A leucine near the end of the target's last strand lay in the middle of the site, with acidic side chains around it. The target was large ribosomal subunit protein bL21 from Chloroflexota, and the binder was a nanobody. All structures and outcomes here came from a structural model and, though plausible, remain unverified predictions.

Target sequence: MNSFAIVQTGGKQYRVHEGDTIRVESIEGDEGDTVTLKSVKLVSLNGETSVGTPEVEGAEVQAEVVNKGKGKKIVVFKYKAKTRYRRKNGHRQNFTDLRITDISLGESPN

Starting nanobody: QVQLVESGGGPVEAGGSLRLSCAASGRTDSIKFMAWFRQAPGKEREFLSVLFIGINLTSIADSVKGRFTMSRDPAKITVYLQMNGLKPEDTAVYYCAALTGRLRISRNIEDEMDDWGQGTQVTVSS

In silico complex, binder last:
């Protein structure tokens, strides 16, 4: 059966199917935990598509947390007139790597 | 438990039509999905169609798309498989199945089903 979903997390959308690994903005959960992504915008089941308005009711994507960490540093250069070059700070965006384990349909959550 | 009874099978000439029915009884209020499968002699069981009652999602296998249509009776837990343009290769035992839990659509849908009917024979002569 050919299936996929479009999930939204961290302001971005991801097209996923079982076995994919996606890197998302960090979410709660430790490595080895199972997490459920409920913001599902589209589900395709054997070529038939259900599009959410805004989300597909009853659809969930389950994933395993496989890694967490910090991404590339983004250097934020801040000035005061007298200390201009001494303000080099890095920011890292925390990430979570998720391995997609299931796409499911069922009862809507309350 | 849910009991499923298929009916409407039988012999039919090539190019003909049949409508299969599957009536559910028992704990029917808990059914969330109903599906049709078939098994030809010497072959593996083949998925044909599934209907998710909650969101009107219906999927039908490519091998029969355009010829077969799944539907349900809105007043009761009965589903239908309308089969048009029948061919000798459609000869098989047709099965109805039901699921009361969540359907994992990334998995083999046959393995997800909770309850199965005993099947109804469809024989298409050339």
């Amino acid at each position: 059966m050919n299936s996929f979903a479009i999930v939204q997390t961290g302001g971005k959308q991801y097209r996923v199917h079982e076995g994919d690994t996606i890197r998302v903005e960090s979410i709660e959960g430790d490595e080895g935990d199972t997490v459920t992504l409920k913001s599902v915008k589209l589900v395709s089941l054997n070529g038939e598509t259900s599009v959410g308005t805004p989300e597909v009711e009853g659809a969930e994507v389950q994933a395993e947390v496989v890694n967490k960490g910090k991404g590339k540093k983004i250097v934020v250069f801040k000035y005061k007139a007298k200390t201009r070059y001494r303000r080099k700070n890095g920011h890292r965006q925390n990430f979570t790597d998720l391995r997609i384990t299931d796409i499911s349909l069922g009862e809507s959550p309350n | 438990q849910v009991q499923l009874v298929e009916s409407g099978g039988g012999p039919v000439e090539a190019g003909g039509s049949l409508r299969l029915s599957c009536a559910a009884s028992g704990r029917t209020d808990s059914i969330k999905f109903m599906a049709w499968f078939r098994q030809a002699p010497g072959k593996e069981r083949e998925f044909l169609s599934v209907l998710f009652i909650g969101i009107n999602l219906t999927s039908i296998a490519d091998s029969v798309k355009g010829r077969f249509t799944m539907s349900r009776d809105p007043a009761k837990i009965t589903v239908y498989l309308q089969m048009n343009g029948l061919k000798p290769e459609d000869t098989a035992v047709y099965y109805c199945a039901a699921l009361t839990g969540r359907l994992r659509i990334s998995r083999n849908i046959e393995d997800e089903m909770d309850d199965w009917g005993q099947g109804t024979q469809v024989t298409v002569s050339s």

Numbering runs sequentially along each chain, without an antibody scheme, and residues are the binder's unless assigned to the target. At the start, CDR3 paired its backbone with target Ile103 and Leu105, that central leucine, while Phe33 and Phe52 rested against the latter.

The first swap, L57F, enlarged a CDR2 leucine that touched target Leu45. The predicted consequence for complex formation was a large gain. Phe57 kept that contact and also reached target Glu48, Thr49, Ser50 and Leu105, so its broad ring probably covered strand surface that leucine had left exposed. This design became the running best.

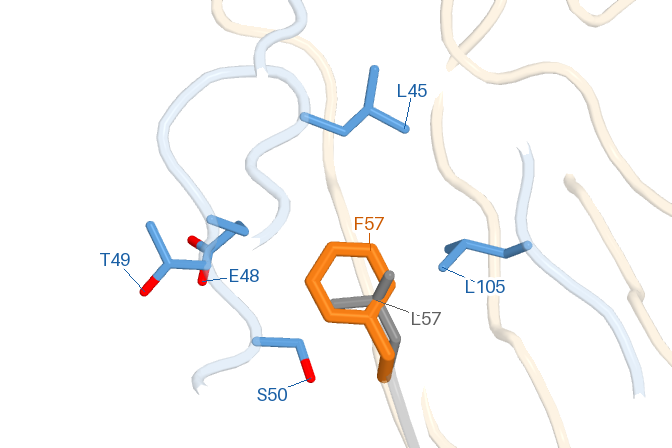
L57F is shown with the old side chain in gray, the new one in orange, and target Leu45, Glu48, Thr49, Ser50 and Leu105 in blue. Throughout, dashed lines are the polar contacts of just the one model drawn; only those that persist from model to model count as bonds in the text.

In CDR3, I105F replaced an isoleucine seated against target Ser3, Leu45, Ile103 and Leu105. What the swap did to predicted binding was weaken it. The ring kept those neighbors, but its backbone hydrogen bond to target Ser3 gave way to one with target Asp102, and Ser106 shifted from target Ile103 to Asp102. The extra bulk may have displaced the loop in this setting, and Ile105 stayed.

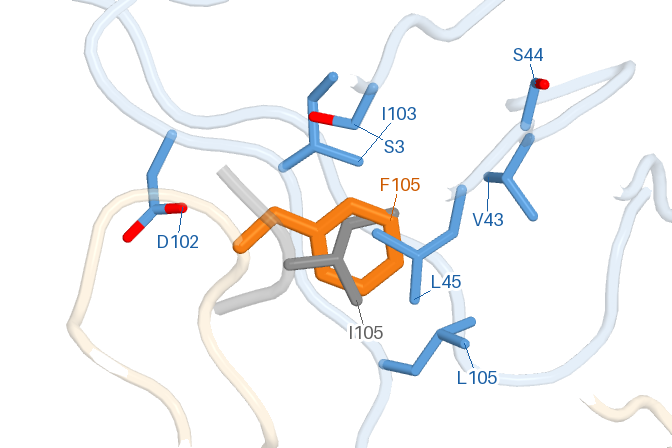
I105F is shown among target Ser3, Val43, Leu45, Asp102, Ile103 and Leu105.

F52Y added a hydroxyl to the CDR2 ring lying on target Leu105 and Gly106. For this variant, the predicted affinity held about steady. Tyrosine made the same contacts, suggesting that the ring did the work and the hydroxyl found no useful partner. Phe52 was retained.

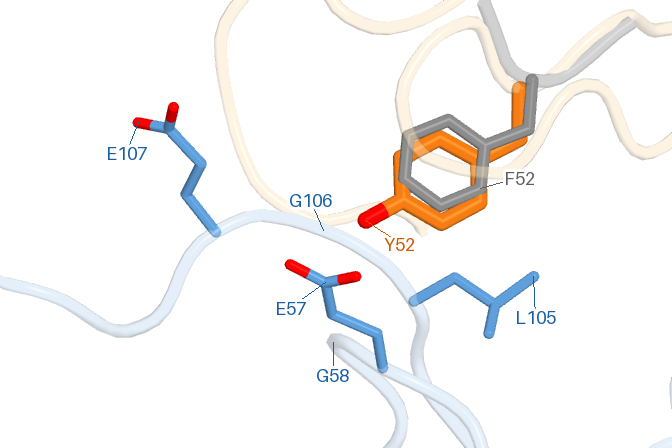
F52Y is shown beside target Gly58, Leu105 and Gly106.

G54K put a side chain on a CDR2 glycine that had no lasting contact with the target. The computed consequence was a gain in binding. Lys54 formed salt bridges with target Glu57 and Glu107, and its long, positively charged side chain probably suited the space between these two acidic loop residues. The swap joined the running best.

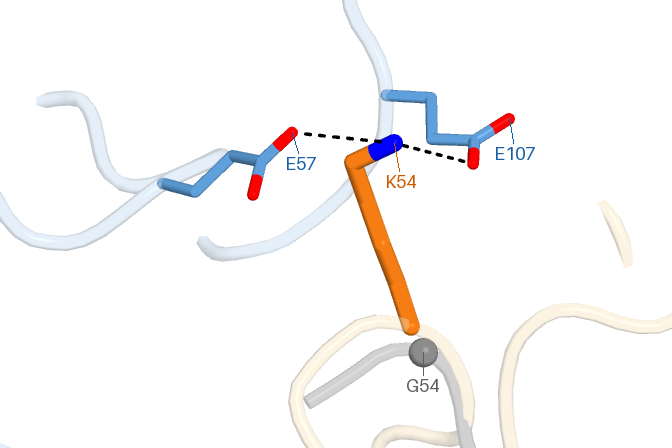
G54K is shown with target Glu57 and Glu107.

T100Y replaced a CDR3 threonine that also lacked a regular partner. The swap left predicted binding much as it was. Tyr100 only grazed target Pro109, apparently too lightly to matter, although Asp29 and Lys32 gained hydrogen bonds to target Asn110. The design was set aside.

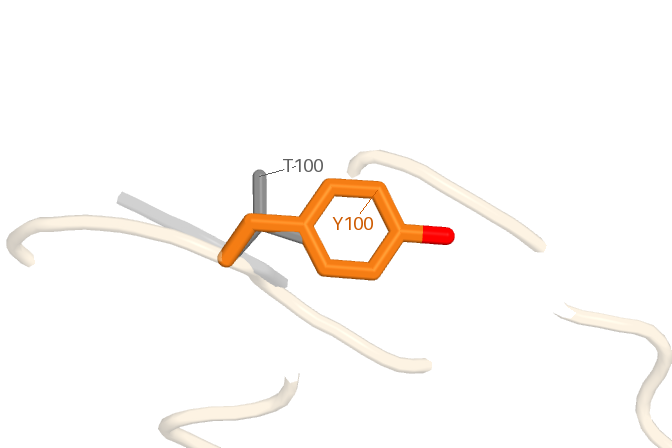
T100Y is shown with no target residue near enough to draw.

The next design combined S59N, R104N and R107H. Ser59 in CDR2 had hydrogen-bonded to the backbone of target Leu45 and touched target Glu48; in CDR3, Arg104 had leaned on target Asp102 and Arg107 had formed a salt bridge with it. The predicted affinity declined. Asn59 preserved the serine's contacts and Asn104 hydrogen-bonded to target Glu18 and Asp102, but His107 merely brushed target Glu18. Lys32 and Lys54 also lost their bridges to target Glu107. Weaker charge pairing was a plausible cause, though no single swap could be blamed, and none was kept.

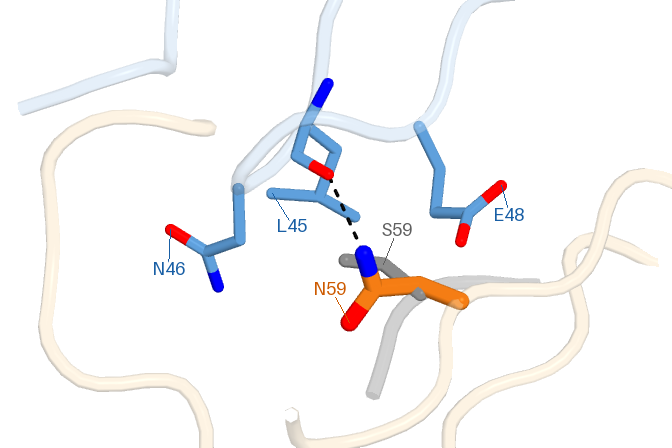
S59N is shown with target Leu45, Asn46 and Glu48.

S59Y, R102T and R104N revisited two of those positions and also changed Arg102. This CDR3 arginine had formed a salt bridge with target Glu60 and hydrogen bonds to the backbone of target Gly58, Ser104 and Gly106. For complex formation, the prediction was a large loss. The binder could not be placed reliably, so its new contacts were unknown. Threonine was probably too short to replace the arginine's network, but crowding by Tyr59 could also have contributed. The running best stood.

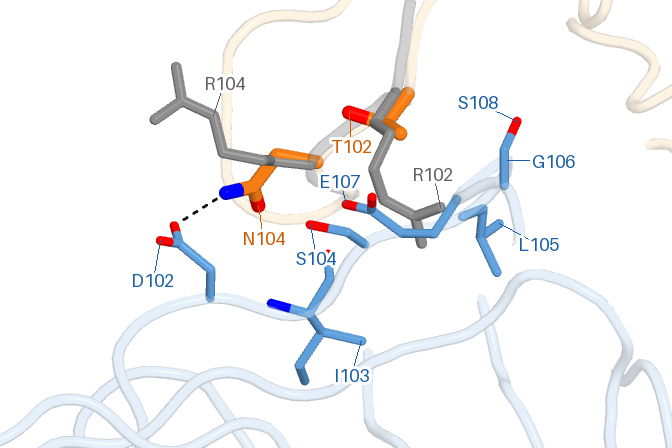
R102T and R104N are shown along target residues Asp102 through Ser108.

T100Y, I105F and I109V were then made together in CDR3. Thr100 had no steady partner, Ile105 sat against target Ser3, Leu45, Ile103 and Leu105, and Ile109 touched target Met1. What the three swaps did to modelled binding was strengthen it. Phe105 now reached target Met1, Val43 and Ser104 as well, Val109 stayed on target Met1, and Tyr100 skimmed the target's tail, where Asp29 and Lys32 bonded to target Asn110. Since neither T100Y nor I105F had helped alone, the ring's fit may have depended on its surroundings, which now also included Lys54. All three swaps were carried forward.

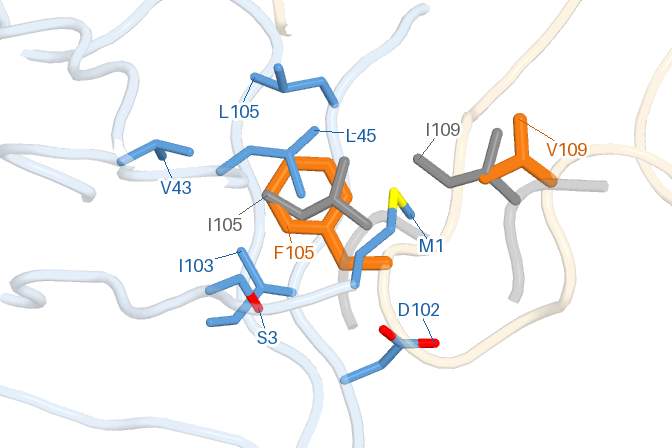
I105F and I109V are shown with target Met1, Ser3, Val43, Leu45, Ile103 and Leu105.

F57L restored leucine in place of the ring spanning target Leu45, Glu48, Thr49, Ser50 and Leu105. For this variant, the computed affinity fell. Leu57 touched only target Glu48 and Ser50, supporting the idea that the larger ring was needed to reach both target leucines. Phe57 stayed.

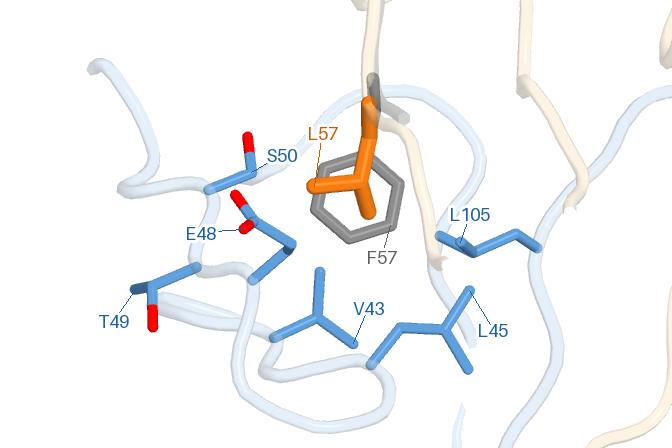
F57L is shown against target Leu45, Glu48, Thr49, Ser50 and Leu105.

G101V altered a CDR3 glycine in glancing contact with target Leu105, Gly106, Glu107 and Pro109. The expected consequence was a loss of binding. Valine packed against target Pro109 and made a backbone hydrogen bond with target Glu107, but both bonds to target Asn110 disappeared, as did the one from Arg102 to the backbone of target Ser104. Glycine, which was kept, probably allowed a loop shape that a branched residue disturbed.

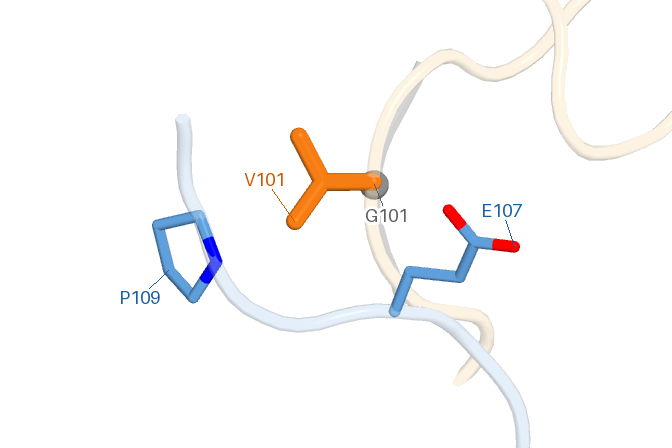
G101V is shown with target Glu107 and Pro109.

Y100T, G101N and R102K changed the two residues skimming the target's tail and the arginine paired with target Glu60. Together they greatly weakened predicted binding. Thr100 and Asn101 made no lasting contacts, and Lys32 lost hold of target Glu107. Lys102 kept the salt bridge but none of the arginine's hydrogen bonds to target Gly58, Ser104 and Gly106. This suggested that charge alone could not replace a guanidinium group, although the other swaps may have shared the blame. All three were dropped.

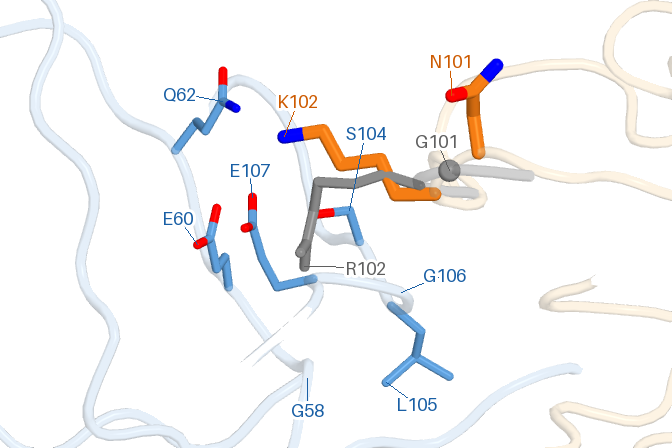
R102K and G101N are shown near target Gly58, Glu60, Ser104, Gly106 and Glu107.

In CDR1, S30E lengthened a serine that just reached target Asn110. The variant's predicted affinity was essentially unchanged. Glu30 packed against that asparagine, while Lys32 lost its salt bridge to target Glu107, so the two effects may have cancelled. Ser30 remained.

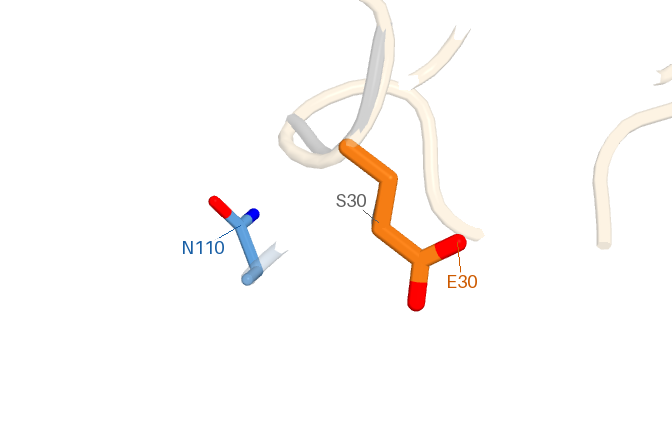
S30E is shown beside target Asn110.

V109I returned isoleucine to the position resting on target Met1. It made no appreciable difference to modelled complex formation. Isoleucine held the same contact, so either branched hydrophobic residue seemed adequate, and valine was unlikely to explain the earlier three-swap gain by itself. The running best kept Val109.

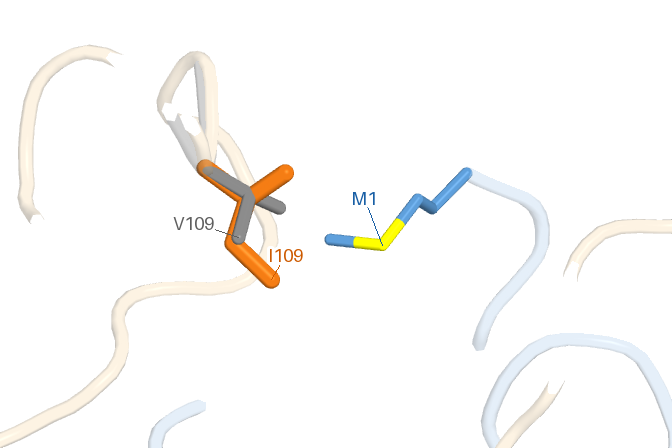
V109I is shown beside target Met1.

K32Y, L103F and S106D came next. Lys32 had engaged target Glu107 and Asn110, Leu103 had paired its backbone with target Leu105, and Ser106 had hydrogen-bonded to target Asp102. Their joint effect was to weaken predicted binding severely. No dependable pose emerged to show why. Removing a salt bridge and placing a carboxylate beside target Asp102 were both plausible costs, but the swaps could not be separated, and none was adopted.

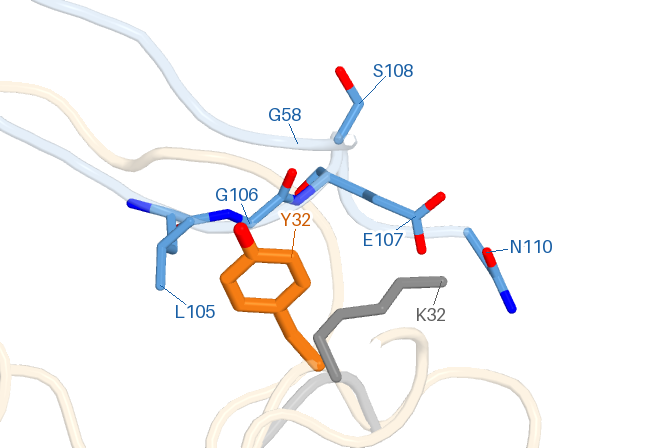
K32Y is shown with the variant laid onto the earlier design's pose, near target Gly106, Glu107, Ser108 and Asn110.

F105N put a small amide in place of the ring nestled among target Met1, Val43, Leu45, Ile103 and Leu105. The predicted affinity dropped steeply. Asn105 lost all those neighbors and only brushed target Thr34, outside the site, in an altered pose. A polar residue apparently could not anchor the loop on this hydrophobic patch, and the design was discarded.

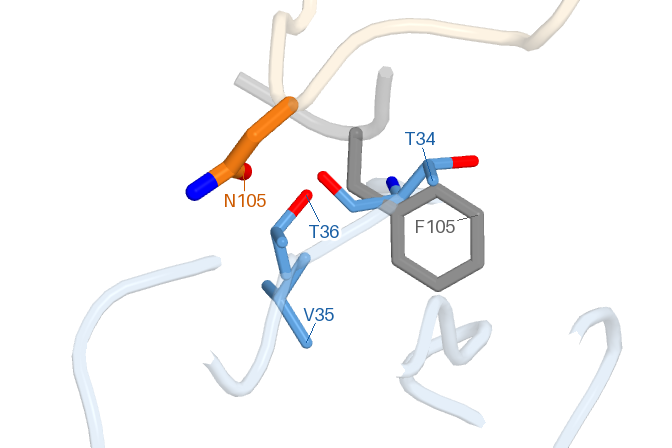
F105N is shown with the old binder laid onto the new pose, near target Thr34, Val35 and Thr36.

F105V exchanged the same ring for a small hydrophobic side chain. The computed consequence for binding was a loss, though a smaller one than with asparagine. Valine kept the backbone pairing and touched target Ser3, Leu45 and Ile103, but no longer reached target Met1, Val43, Ser104 or Leu105. It seemed to have suitable chemistry and too little volume, and Phe105 stayed.

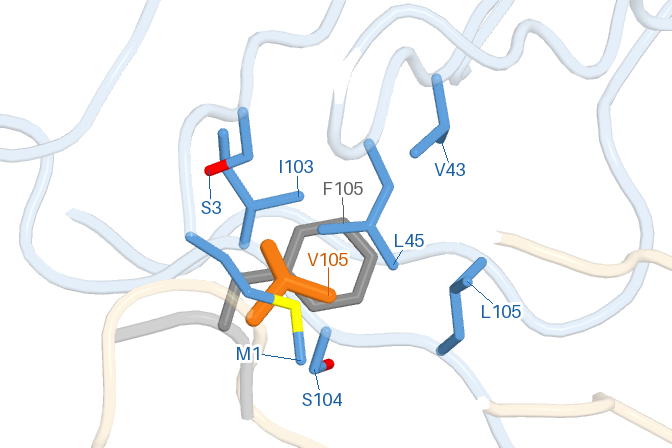
F105V is shown among target Met1, Ser3, Val43, Leu45, Ile103 and Leu105.

D29E, R104Y and R107E formed another design. Asp29 in CDR1 had a backbone hydrogen bond to target Asn110, Arg104 lay against target Asp102, and Arg107 by now only grazed target Met1 and Asp102. The swaps left predicted binding about as it was. Glu29 kept the backbone bond, Tyr104 spread over target Gln62, Asp102 and Ser104, and Glu107 brought a negative charge close to target Asp102. Added packing may have offset that repulsion, and the running best was unchanged.

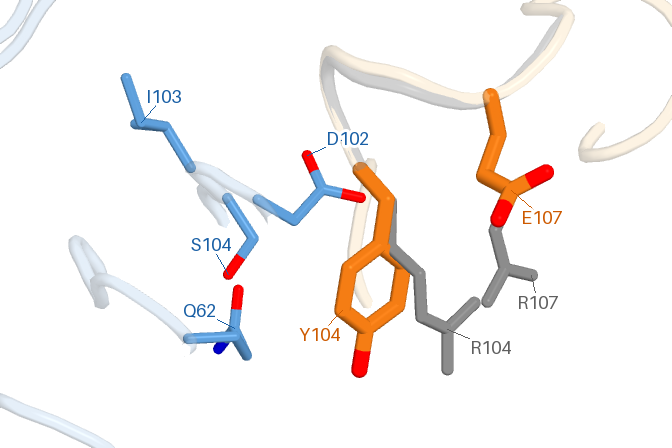
R104Y and R107E are shown with target Gln62, Asp102, Ile103 and Ser104.

The best design overall was the eighth, carrying L57F, G54K, T100Y, I105F and I109V. It was predicted to bind far better than the starting nanobody, with a confidently modelled interface.

Final sequence: QVQLVESGGGPVEAGGSLRLSCAASGRTDSIKFMAWFRQAPGKEREFLSVLFIKINFTSIADSVKGRFTMSRDPAKITVYLQMNGLKPEDTAVYYCAALYGRLRFSRNVEDEMDDWGQGTQVTVSS

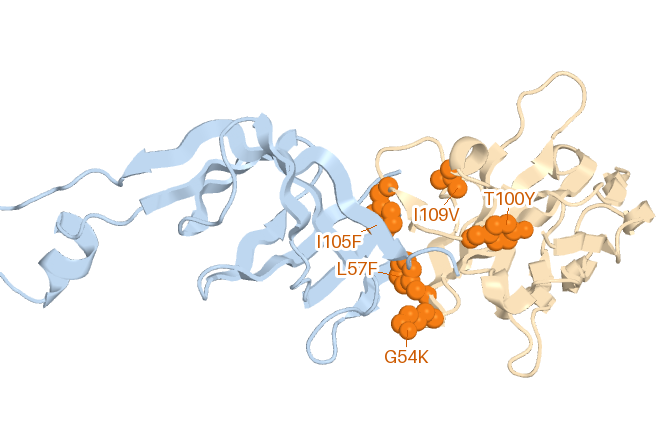
The whole final complex is shown with the target in pale blue, the binder in pale orange, and side chains that differ from the start as orange spheres.

The predictions favored a binder that paired its CDR3 backbone with target Ile103 and Leu105 and covered the hydrophobic surface around target Leu45 and Leu105. Phenylalanine at binder position 57 gave the clearest gain, alongside Phe33 and either aromatic residue tried at 52. Position 105 needed a hydrophobic side chain: phenylalanine beat valine in the final setting, although it had fared worse than isoleucine in an earlier one.

Around that core, the predictions favored positive side chains facing the acidic rim, with Lys54 near target Glu57 and Glu107. Arg102 at target Glu60 and Lys32 at target Glu107 also appeared valuable, though they were changed only alongside other residues. Positions 30, 100 and 109 tolerated the single swaps tried. The changes to avoid were a smaller residue at 57, a small or polar one at 105, added bulk at Gly101 and, less certainly, any that dismantled the hydrogen bonds of Arg102.